The target is an archaeal uridylate kinase, the enzyme that phosphorylates UMP to UDP. The site lies in its C-terminal region, a lysine-rich surface made of strands, loops and a little helix. The binder is a nanobody, numbered sequentially along the chain rather than by an antibody scheme. Nothing here has been made or tested: structures and outcomes alike are computed.

Target sequence: MKIVIKIGGSLIQPGEEIDLELVSKYAEIIRRLKREGHQLVIVVGGGVIARKYIEAMRKLEAPESICDLLGIKITRLNAYILISAVGDDVYPKVPESLEEAISVFSMGKIVVMGGLQPGQSTNAVAALLAESIRADILVNATTVDGVYTAPPETPGAKKLAQVTTEQLMEIMRSSTEFKAGEYRLFDPLAILIVRRAKLLVKIVDGRNPQNVLKAIKGEKVGTTIIP

Starting nanobody: EVQLQASGGGFVQPGGSLRLSCAASGYTFSFLPMGWFRQAPGKEREFVSAILDMDGTDTYYADSVKGRFTISRDNSKNTVYLQMNSLRAEDTATYYCAPYVIDDDIRSAENYGYWGQGTQVTVSS

Co-folded model of the target and the binder:
């Protein structure tokens, strides 16, 4: 299969330190999937360090686009950590353009990357890569076990086994209206790309990396997005 | 939107067999958890069977149909099937297929959505 895996930055860096045990488990899964004959692109988020740097930049009154550039650089640092953990079969550089990533993918190497441009989330980058390589599946490994009808801590919130892109957009919009913090499993740009490309997307709890394998095997896990 | 079409119903004698089909249009159906329910006149919709995984190895059945009914899927045709064997008069109902939407109780109709039209199964001598 052609597979894109988005690993949330909070999985790699849940606090002040990098979770090397979890990184090592993801590296093992990536090597296993490669040995099984899959073609892989991994997109990695920024985590807590990205937030700290961006907060400092905002206190210095930097424009949001400049904050985004710094965030992108940090996602690429996290990508290098994962490249180092995977070892052989991975392209030893972090691609900095869509064209570079596609070129490396066509050579049969594992691609590990971070952000691309200001104004794009790593979710949108993962969706763009999935579209560009005609991926069979995009697995979004995050810190929740799926999409809920409202933020998970909200009374009466229920986990969804499946959700349309239209429903997901409504849930994301409604969550902002409830001021439930930044419950952002998938931003509007990412959702748009999923819809236009008719991507199969599964959102899973990435704190257990086995859920990525379950998603790829077609087992019921997390939430399936219906484009 | 997901559009569902259940078909394959009809009249059958006790002990007979039928195969119901549920076709969905539009998107990748092979990763969608799906279920079959039935409703006799004057009764609530009752759980019959569910298929949760792509390969059809994670399946559930109501106690009243275990060993007689088999749920399966053909992902190349975007279709879910219910093979009904050893049919009884008590199996007479309208049969519905639906996607499993709320990840709570697989056996509860309230956790399914996008209900389409059903197909009538009548078992009588």
């Amino acid at each position: 299969m052609k597979i894109v895996i988005k690993i949330g930055g909070s999985l790699i860096q849940p606090g002040e330190e990098i979770d090397l045990e979890l990184v090592s488990k993801y590296a093992e899964i990536i090597r296993r999937l490669k040995r099984e004959g899959h073609q892989l692109v991994i997109v990695v988020g920024g985590g807590v360090i990205a937030r700290k740097y961006i907060e400092a930049m905002r206190k210095l009154e930097a424009p949001e686009s400049i904050c985004d550039l710094l965030g992108i650089k940090i996602t690429r640092l996290n990508a290098y950590i994962l490249i180092s953990a995977v070892g052989d079969d991975v392209y030893p550089k972090v691609p900095e353009s869509l064209e570079e990533a596609i070129s490396v993918f066509s050579m049969g190497k594992i691609v590990v990357m971070g952000g691309l441009q200001p104004g794009q989330s790593t979710n949108a980058v993962a969706a763009l890569l999935a579209e560009s390589i005609r991926a069979d599946i995009l697995v979004n490994a995050t810190t929740v076990d799926g999409v809920y009808t409202a933020p998970p801590e909200t009374p009466g919130a229920k986990k969804l086994a499946q959700v349309t892109t239209e429903q997901l957009m409504e849930i994301m919009r409604s969550s902002t209206e409830f001021k439930a913090g930044e419950y952002r499993l998938f931003d509007p740009l990412a959702i748009l790309i999923v819809r236009r490309a008719k991507l199969l997307v599964k959102i899973v709890d990435g704190r257990n990396p086995q859920n990525v394998l379950k998603a790829i095997k077609g087992e019921k896990v997390g939430t399936t997005i219906i484009p | 939107e997901v559009q569902l079409q259940a078909s394959g119903g009809g009249f059958v004698q006790p002990g007979g067999s039928l195969r119901l089909s549920c076709a969905a249009s539009g998107y990748t159906f092979s990763f969608l958890p799906m279920g079959w329910f039935r409703q006799a006149p004057g009764k609530e919709r009752e759980f019959v069977s569910a298929i949760l995984d792509m390969d059809g190895t994670d399946t559930y059945y109501a106690d009243s149909v275990k060993g007689r009914f088999t749920i399966s899927r053909d992902n190349s045709k975007n279709t879910v099937y219910l093979q009904m064997n050893s049919l009884r008069a008590e199996d007479t109902a309208t049969y519905y297929c639906a996607p499993y939407v709320i990840d709570d109780d697989i056996r509860s109709a309230e956790n399914y959505g996008y209900w389409g039209q059903g197909t009538q199964v009548t078992v009588s001598s």

Every substitution is in the binder, and each design is built on and compared with the reference, meaning the best design so far. Initially that is the starting nanobody.

The first design is p.Tyr100Gly. Tyr100, in CDR3, rests against the target's Ala161 and Lys220, and its backbone hydrogen-bonds to Gln162. The binder bearing this substitution is predicted to stick far less well than the reference. No reliable binding mode emerges. Glycine removes the ring and loosens the backbone, so it probably costs both packing and loop shape.

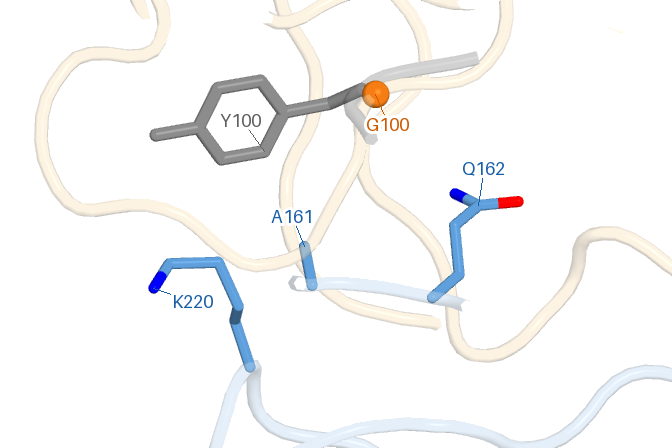
Close-up of p.Tyr100Gly laid onto the reference pose, with the old side chain gray, the new residue orange and the target's Ala161, Gln162 and Lys220 blue. Throughout, dashed lines are the polar contacts of just the one model drawn; the text follows the consensus of the predictions, so the two can differ.

Next, p.Pro99Asp is paired with p.Ile102Asp, both in CDR3. Pro99 only grazes the target's Gln162, while Ile102 lies against its Lys158. The predicted verdict on binding is much worse, and the complex cannot be placed with confidence. Acids might seem suited to a lysine-rich site, but these replace a rigid residue and a hydrophobic contact. Either loss could be responsible.

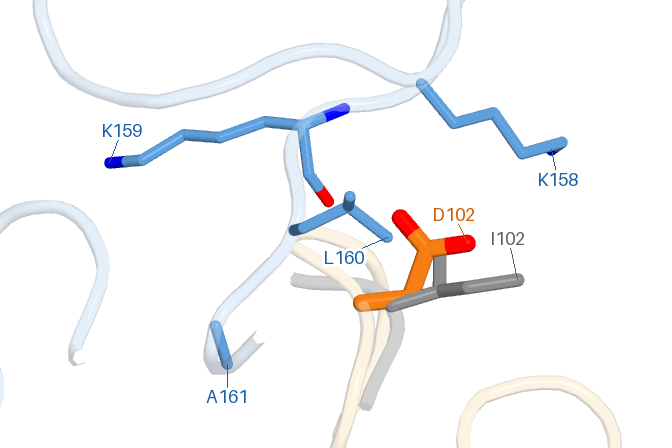
Close-up of p.Ile102Asp laid onto the reference pose, near the target's Lys158 and Lys159.

Another design combines p.Phe31Tyr in CDR1 with p.Val101Tyr in CDR3. Phe31 contacts the target's Leu200, Lys202 and Gly218; Val101 touches its Gln162 and pairs backbone to backbone with Ala161. This variant shows greatly reduced binding in the prediction. Tyr31 keeps only Leu200. Tyr101 retains the backbone bond, trading the Gln162 contact for packing on Leu160 and a hydrogen bond to Gln167. The CDR1 losses may outweigh those gains, though neither substitution is tested alone.

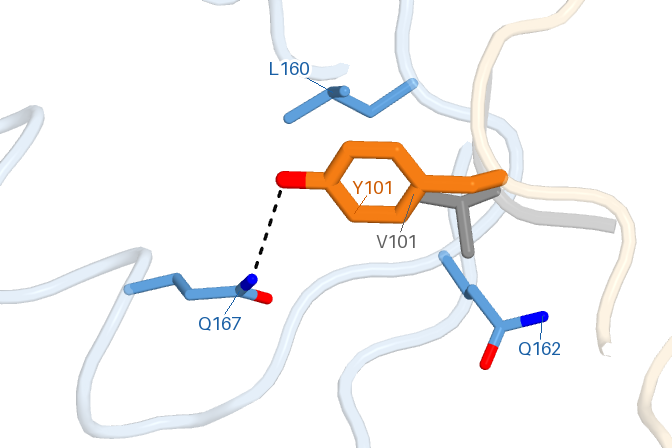
Close-up of p.Val101Tyr with the target's Leu160, Gln162 and Gln167.

Now take p.Leu52Ile in CDR2, where the leucine leans on the target's Lys220. Its computed binding is weaker than that of the reference. Ile52 still touches Lys220, and the binder's Val101 even gains a backbone bond with the target's Gln162, so the contacts don't explain the drop. Branching closer to the backbone may simply fit less well.

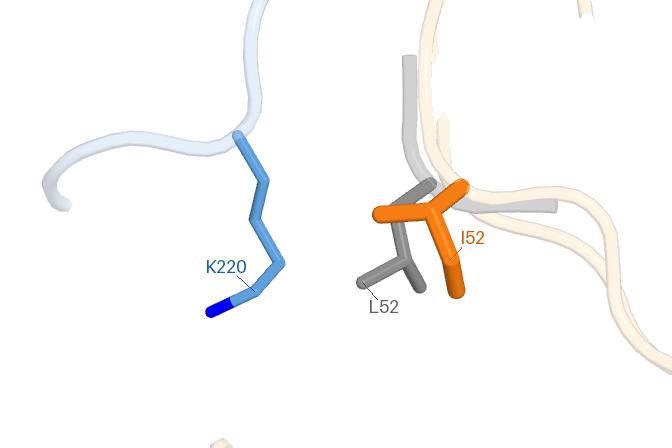
Close-up of p.Leu52Ile beside the target's Lys220.

Back in CDR3, p.Pro99Gly comes with p.Tyr100Pro. These replace the proline that brushes the target's Gln162 and the tyrosine that bonds to it and covers Ala161 and Lys220. Interaction is expected to be strongly disfavoured, and no dependable pose is found. Proline, like glycine earlier, lacks the aromatic ring, and it has no backbone NH either. Gly99 may further unsettle the loop.

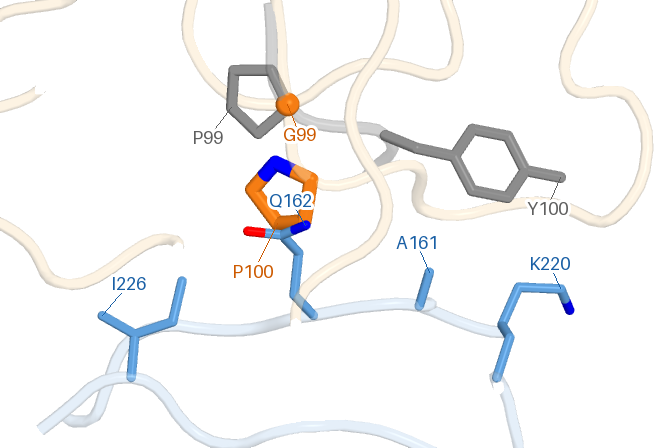
Close-up of p.Pro99Gly and p.Tyr100Pro laid onto the reference pose, with the target's Ala161, Gln162 and Lys220.

The next substitution is p.Asp103Trp. This CDR3 aspartate forms salt bridges with the target's Lys159 and Lys220, packs against Lys159 and Ala161, and shares a backbone hydrogen bond with Lys159. Against the reference, tryptophan sharply lowers predicted affinity and leaves the binding mode uncertain. A bulky, neutral ring is presumably a poor replacement for a compact acid between positive charges.

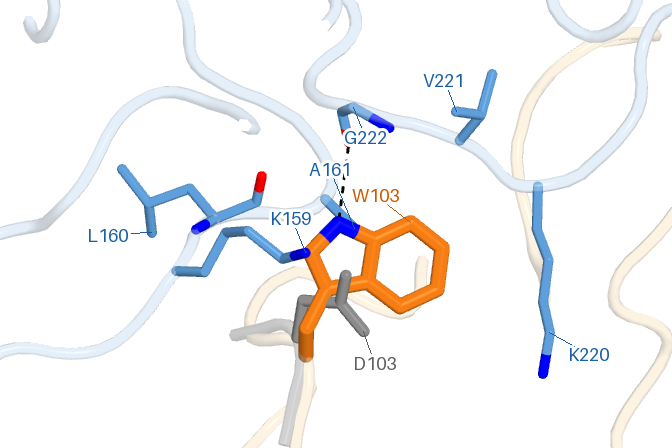
Close-up of p.Asp103Trp among the target's Lys159, Ala161 and Lys220.

In the following design, p.Asp55Phe accompanies p.Tyr114Asp. Asp55 in CDR2 hardly reaches the target's Lys217, whereas Tyr114 in CDR3 hydrogen-bonds to its Gln167. This binder is modelled as holding the target less well than the reference. Phe55 remains marginal, and Asp114 makes no lasting contact. Aspartate is probably too short to replace the tyrosine's bond, although Phe55 may share the blame.

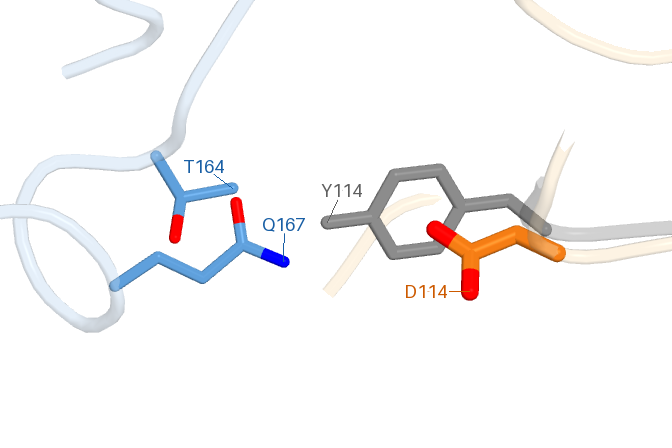
Close-up of p.Tyr114Asp with the target's Thr164 and Gln167.

Then p.Leu52Arg is combined with p.Asp103Trp, replacing the leucine that packs on the target's Lys220 and the aspartate that bridges it to Lys159. The computed verdict is far worse binding, with no trustworthy pose. Arginine beside a lysine could be repulsive, but Trp103 does comparable damage alone, so this says little about Arg52.

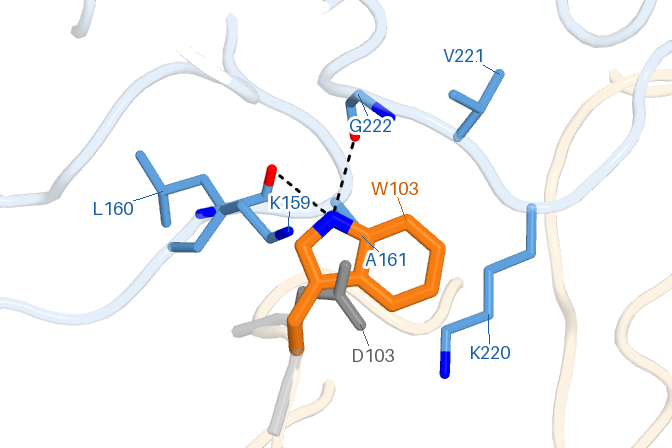
Close-up of p.Asp103Trp in the double variant, with the target's Lys159, Ala161 and Lys220.

With p.Pro33Arg, the change falls on a CDR1 proline that touches the target's Lys220. The variant shows reduced predicted binding. Arg33 keeps that contact, hydrogen-bonds to the target's Thr224 and Ala161 backbone, and uses its own backbone to bond to Gln162. However, the pose shifts. The binder's Tyr27, Thr28 and Phe29 pick up the target's Thr164, Lys198 and Pro227 respectively, while its Phe31 loses Leu200 and its Leu32 loses Gln162 and Ile226. Accommodating a long cation next to Lys220 may cost more than the new bonds repay.

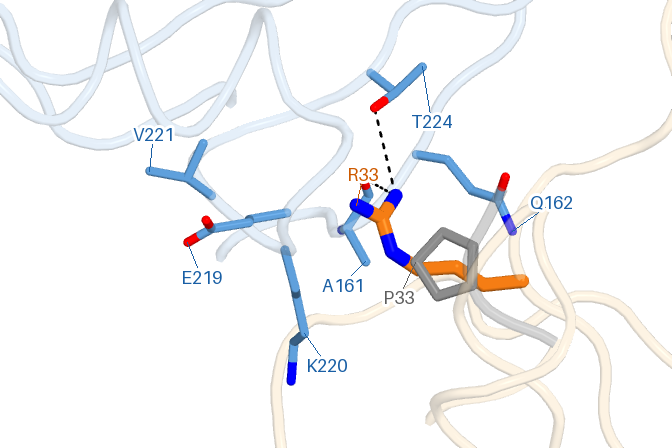
Close-up of p.Pro33Arg with the target's Ala161, Gln162, Lys220 and Thr224.

The next pair is p.Asp55Asn in CDR2 and p.Asp104Glu in CDR3. Both aspartates are peripheral, skimming the target's Lys217 and Lys158 respectively. Binding here is predicted to be stronger than that of the reference. Asn55 still makes little contact, but Glu104 packs against Lys158 and forms a salt bridge with it. The extra methylene plausibly supplies the reach, though the pairing prevents crediting it alone. Both substitutions carry forward into the new reference.

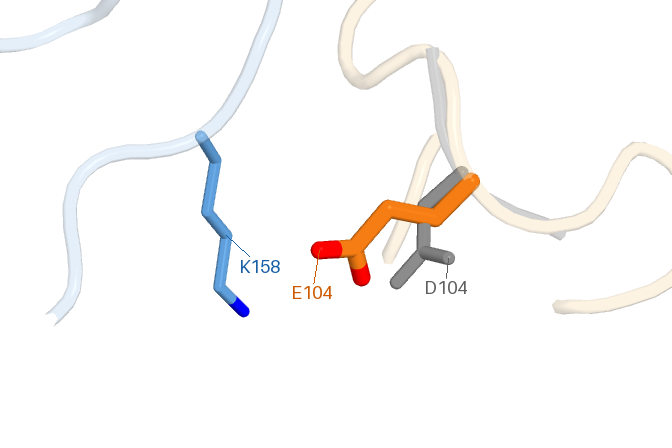
Close-up of p.Asp104Glu beside the target's Lys158.

One position over, p.Asp103Glu lengthens the acid that bridges the target's Lys159 and Lys220 and touches Ala161. Interaction is expected to be disfavoured. Glu103 preserves the salt bridges and the backbone bond to Lys159, but loses the packing on Ala161. Together with the tryptophan result, this suggests that the position needs compactness as well as charge.

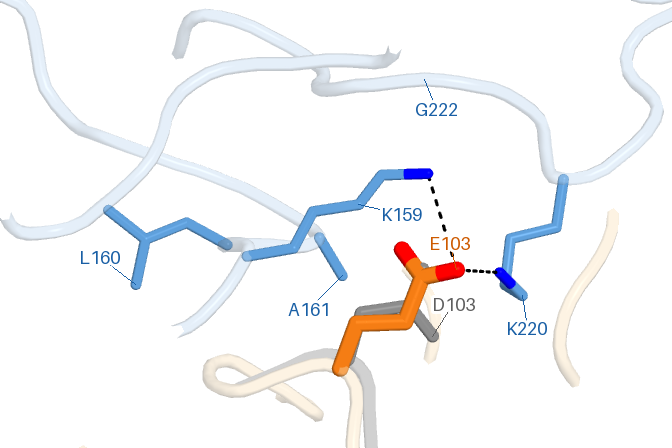
Close-up of p.Asp103Glu with the target's Lys159, Ala161 and Lys220.

In CDR2, p.Met54Thr replaces a residue that packs on the target's Gly218 and bonds to it backbone to backbone. Predicted affinity stays about at baseline. Thr54 keeps both interactions and adds a side-chain hydrogen bond to the Gly218 backbone. That bond may merely replace one with water, leaving the shared backbone contact as the important part. The reference keeps Met54.

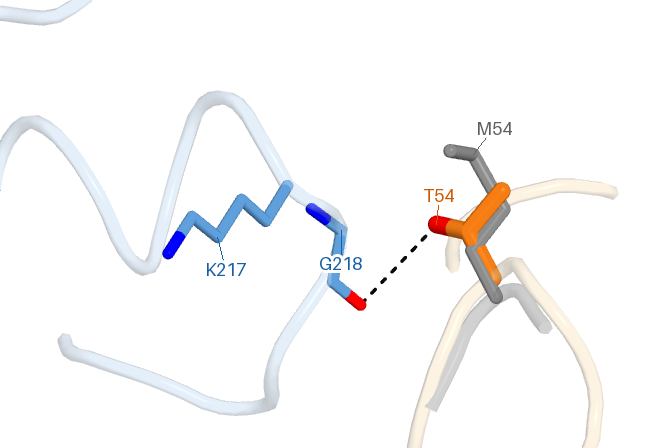
Close-up of p.Met54Thr with the target's Lys217 and Gly218.

Its neighbour is changed in p.Asp53Val. Asp53 has only glancing contact with the target's Gly218 and Glu219. The binder bearing valine is predicted to stick far less well than the reference, and no convincing pose is obtained. Such light contacts don't account for this. The aspartate may support the CDR2 turn, or its charge may complement nearby target lysines.

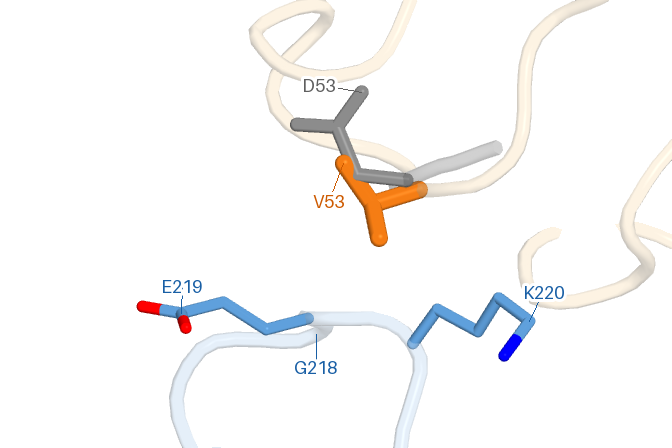
Close-up of p.Asp53Val with the target's Gly218, Glu219 and Lys220.

With p.Pro33His, the CDR1 proline against the target's Lys220 is replaced again. The predicted verdict is improved binding. His33 packs on the target's Ala161, Gln162 and Lys220, and its backbone hydrogen-bonds to Gln162. The loop's contacts also rearrange: the binder's Phe29 takes over the target's Ile226 from Tyr27 and Leu32, and its Phe31 gains Gln162 and Thr164 as Leu32 stops packing on Gln162. Arginine makes the backbone bond too, so the advantage likely lies in a compact, largely neutral ring fitting beside Lys220. His33 joins the reference.

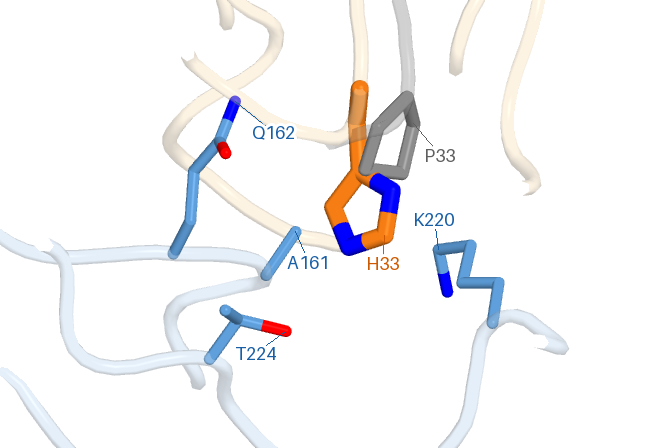
Close-up of p.Pro33His with the target's Ala161, Gln162, Lys220 and Thr224.

The reversion p.His33Pro is then paired with p.Leu52Gly. Both outgoing residues touch the target's Lys220, and His33 also engages Ala161 and Gln162. This variant shows greatly reduced computed binding, without a well-defined pose. The previous reference docks with Pro33 and otherwise differs only at position 52, which points to the missing leucine as a major cause.

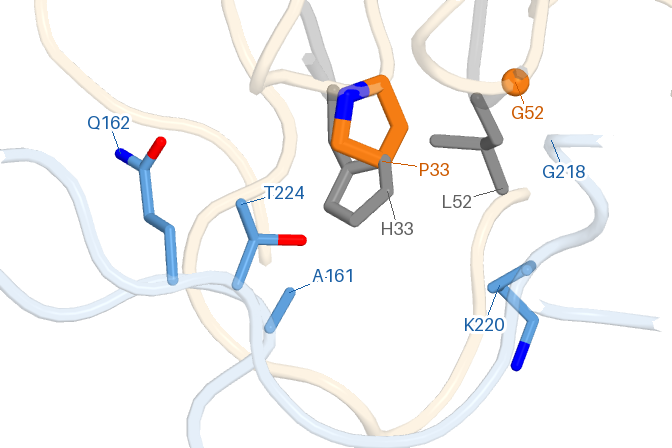
Close-up of p.His33Pro and p.Leu52Gly with the target's Ala161, Gln162 and Lys220.

Another design joins p.Leu52Ala to the reversion p.Glu104Asp. In the reference, Leu52 packs on the target's Lys220 and Glu104 on its Lys158. Modelled binding is weaker than that of the reference. Ala52 still touches Lys220, presumably over less surface, while Asp104 has no stable target contact. Both shortenings could contribute, and neither is kept.

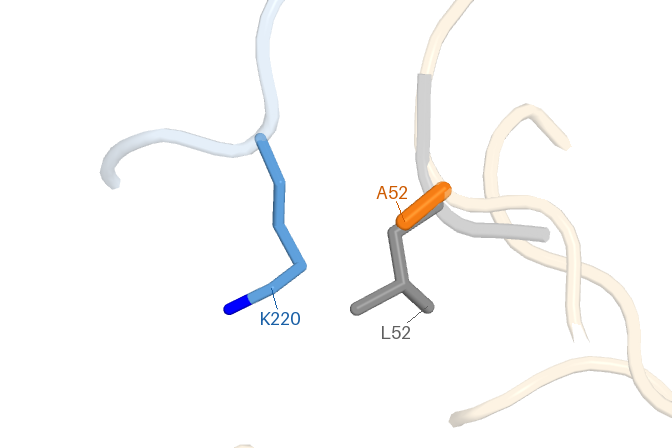
Close-up of p.Leu52Ala beside the target's Lys220.

The best design overall carries p.Pro33His, p.Asp55Asn and p.Asp104Glu, and is predicted to bind far better than the starting nanobody.

Final sequence: EVQLQASGGGFVQPGGSLRLSCAASGYTFSFLHMGWFRQAPGKEREFVSAILDMNGTDTYYADSVKGRFTISRDNSKNTVYLQMNSLRAEDTATYYCAPYVIDEDIRSAENYGYWGQGTQVTVSS

Its interface is modelled with confidence. There, the binder's Asn55 hydrogen-bonds to the backbone of the target's Lys217, and its Asp53 packs on Gly218 and Glu219. Glu104 still lies against the target's Lys158, although the salt bridge is no longer evident.

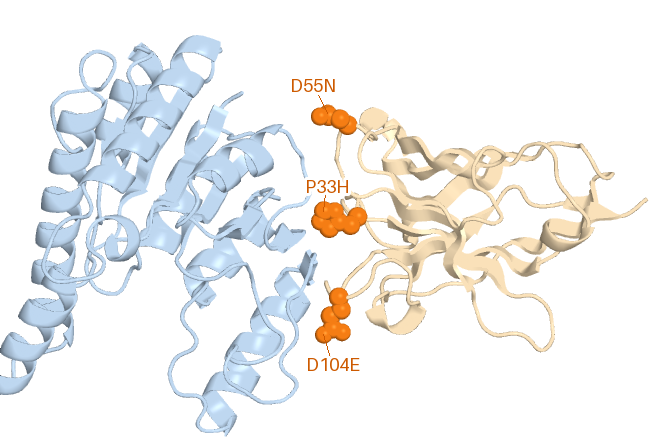
The whole final complex, with the target pale blue, the binder pale orange and the side chains that differ from the start as orange spheres.

For this target, the predictions favour a binder that surrounds Lys220 and follows the stretch from Lys158 to Gln162. On the binder, that means a short acid at 103 between the target's lysines, with tyrosine at 100, leucine at 52 and histidine at 33 packed against Lys220. They also favour keeping Asp53 and the backbone hydrogen bonds from positions 54, 101 and 103; either methionine or threonine serves at 54. Paired substitutions give less certain support for Glu104 and Ile102 against the target's Lys158, Tyr114 reaching its Gln167, and Phe31, Asn55, Pro99 and Val101.

The predictions argue against enlarging residue 103, removing the ring at 100, shrinking or reshaping Leu52, and putting arginine at 33 or valine at 53. Extra hydrogen bonds alone do not reliably raise predicted affinity here; the side chain also has to suit the space and charge around it.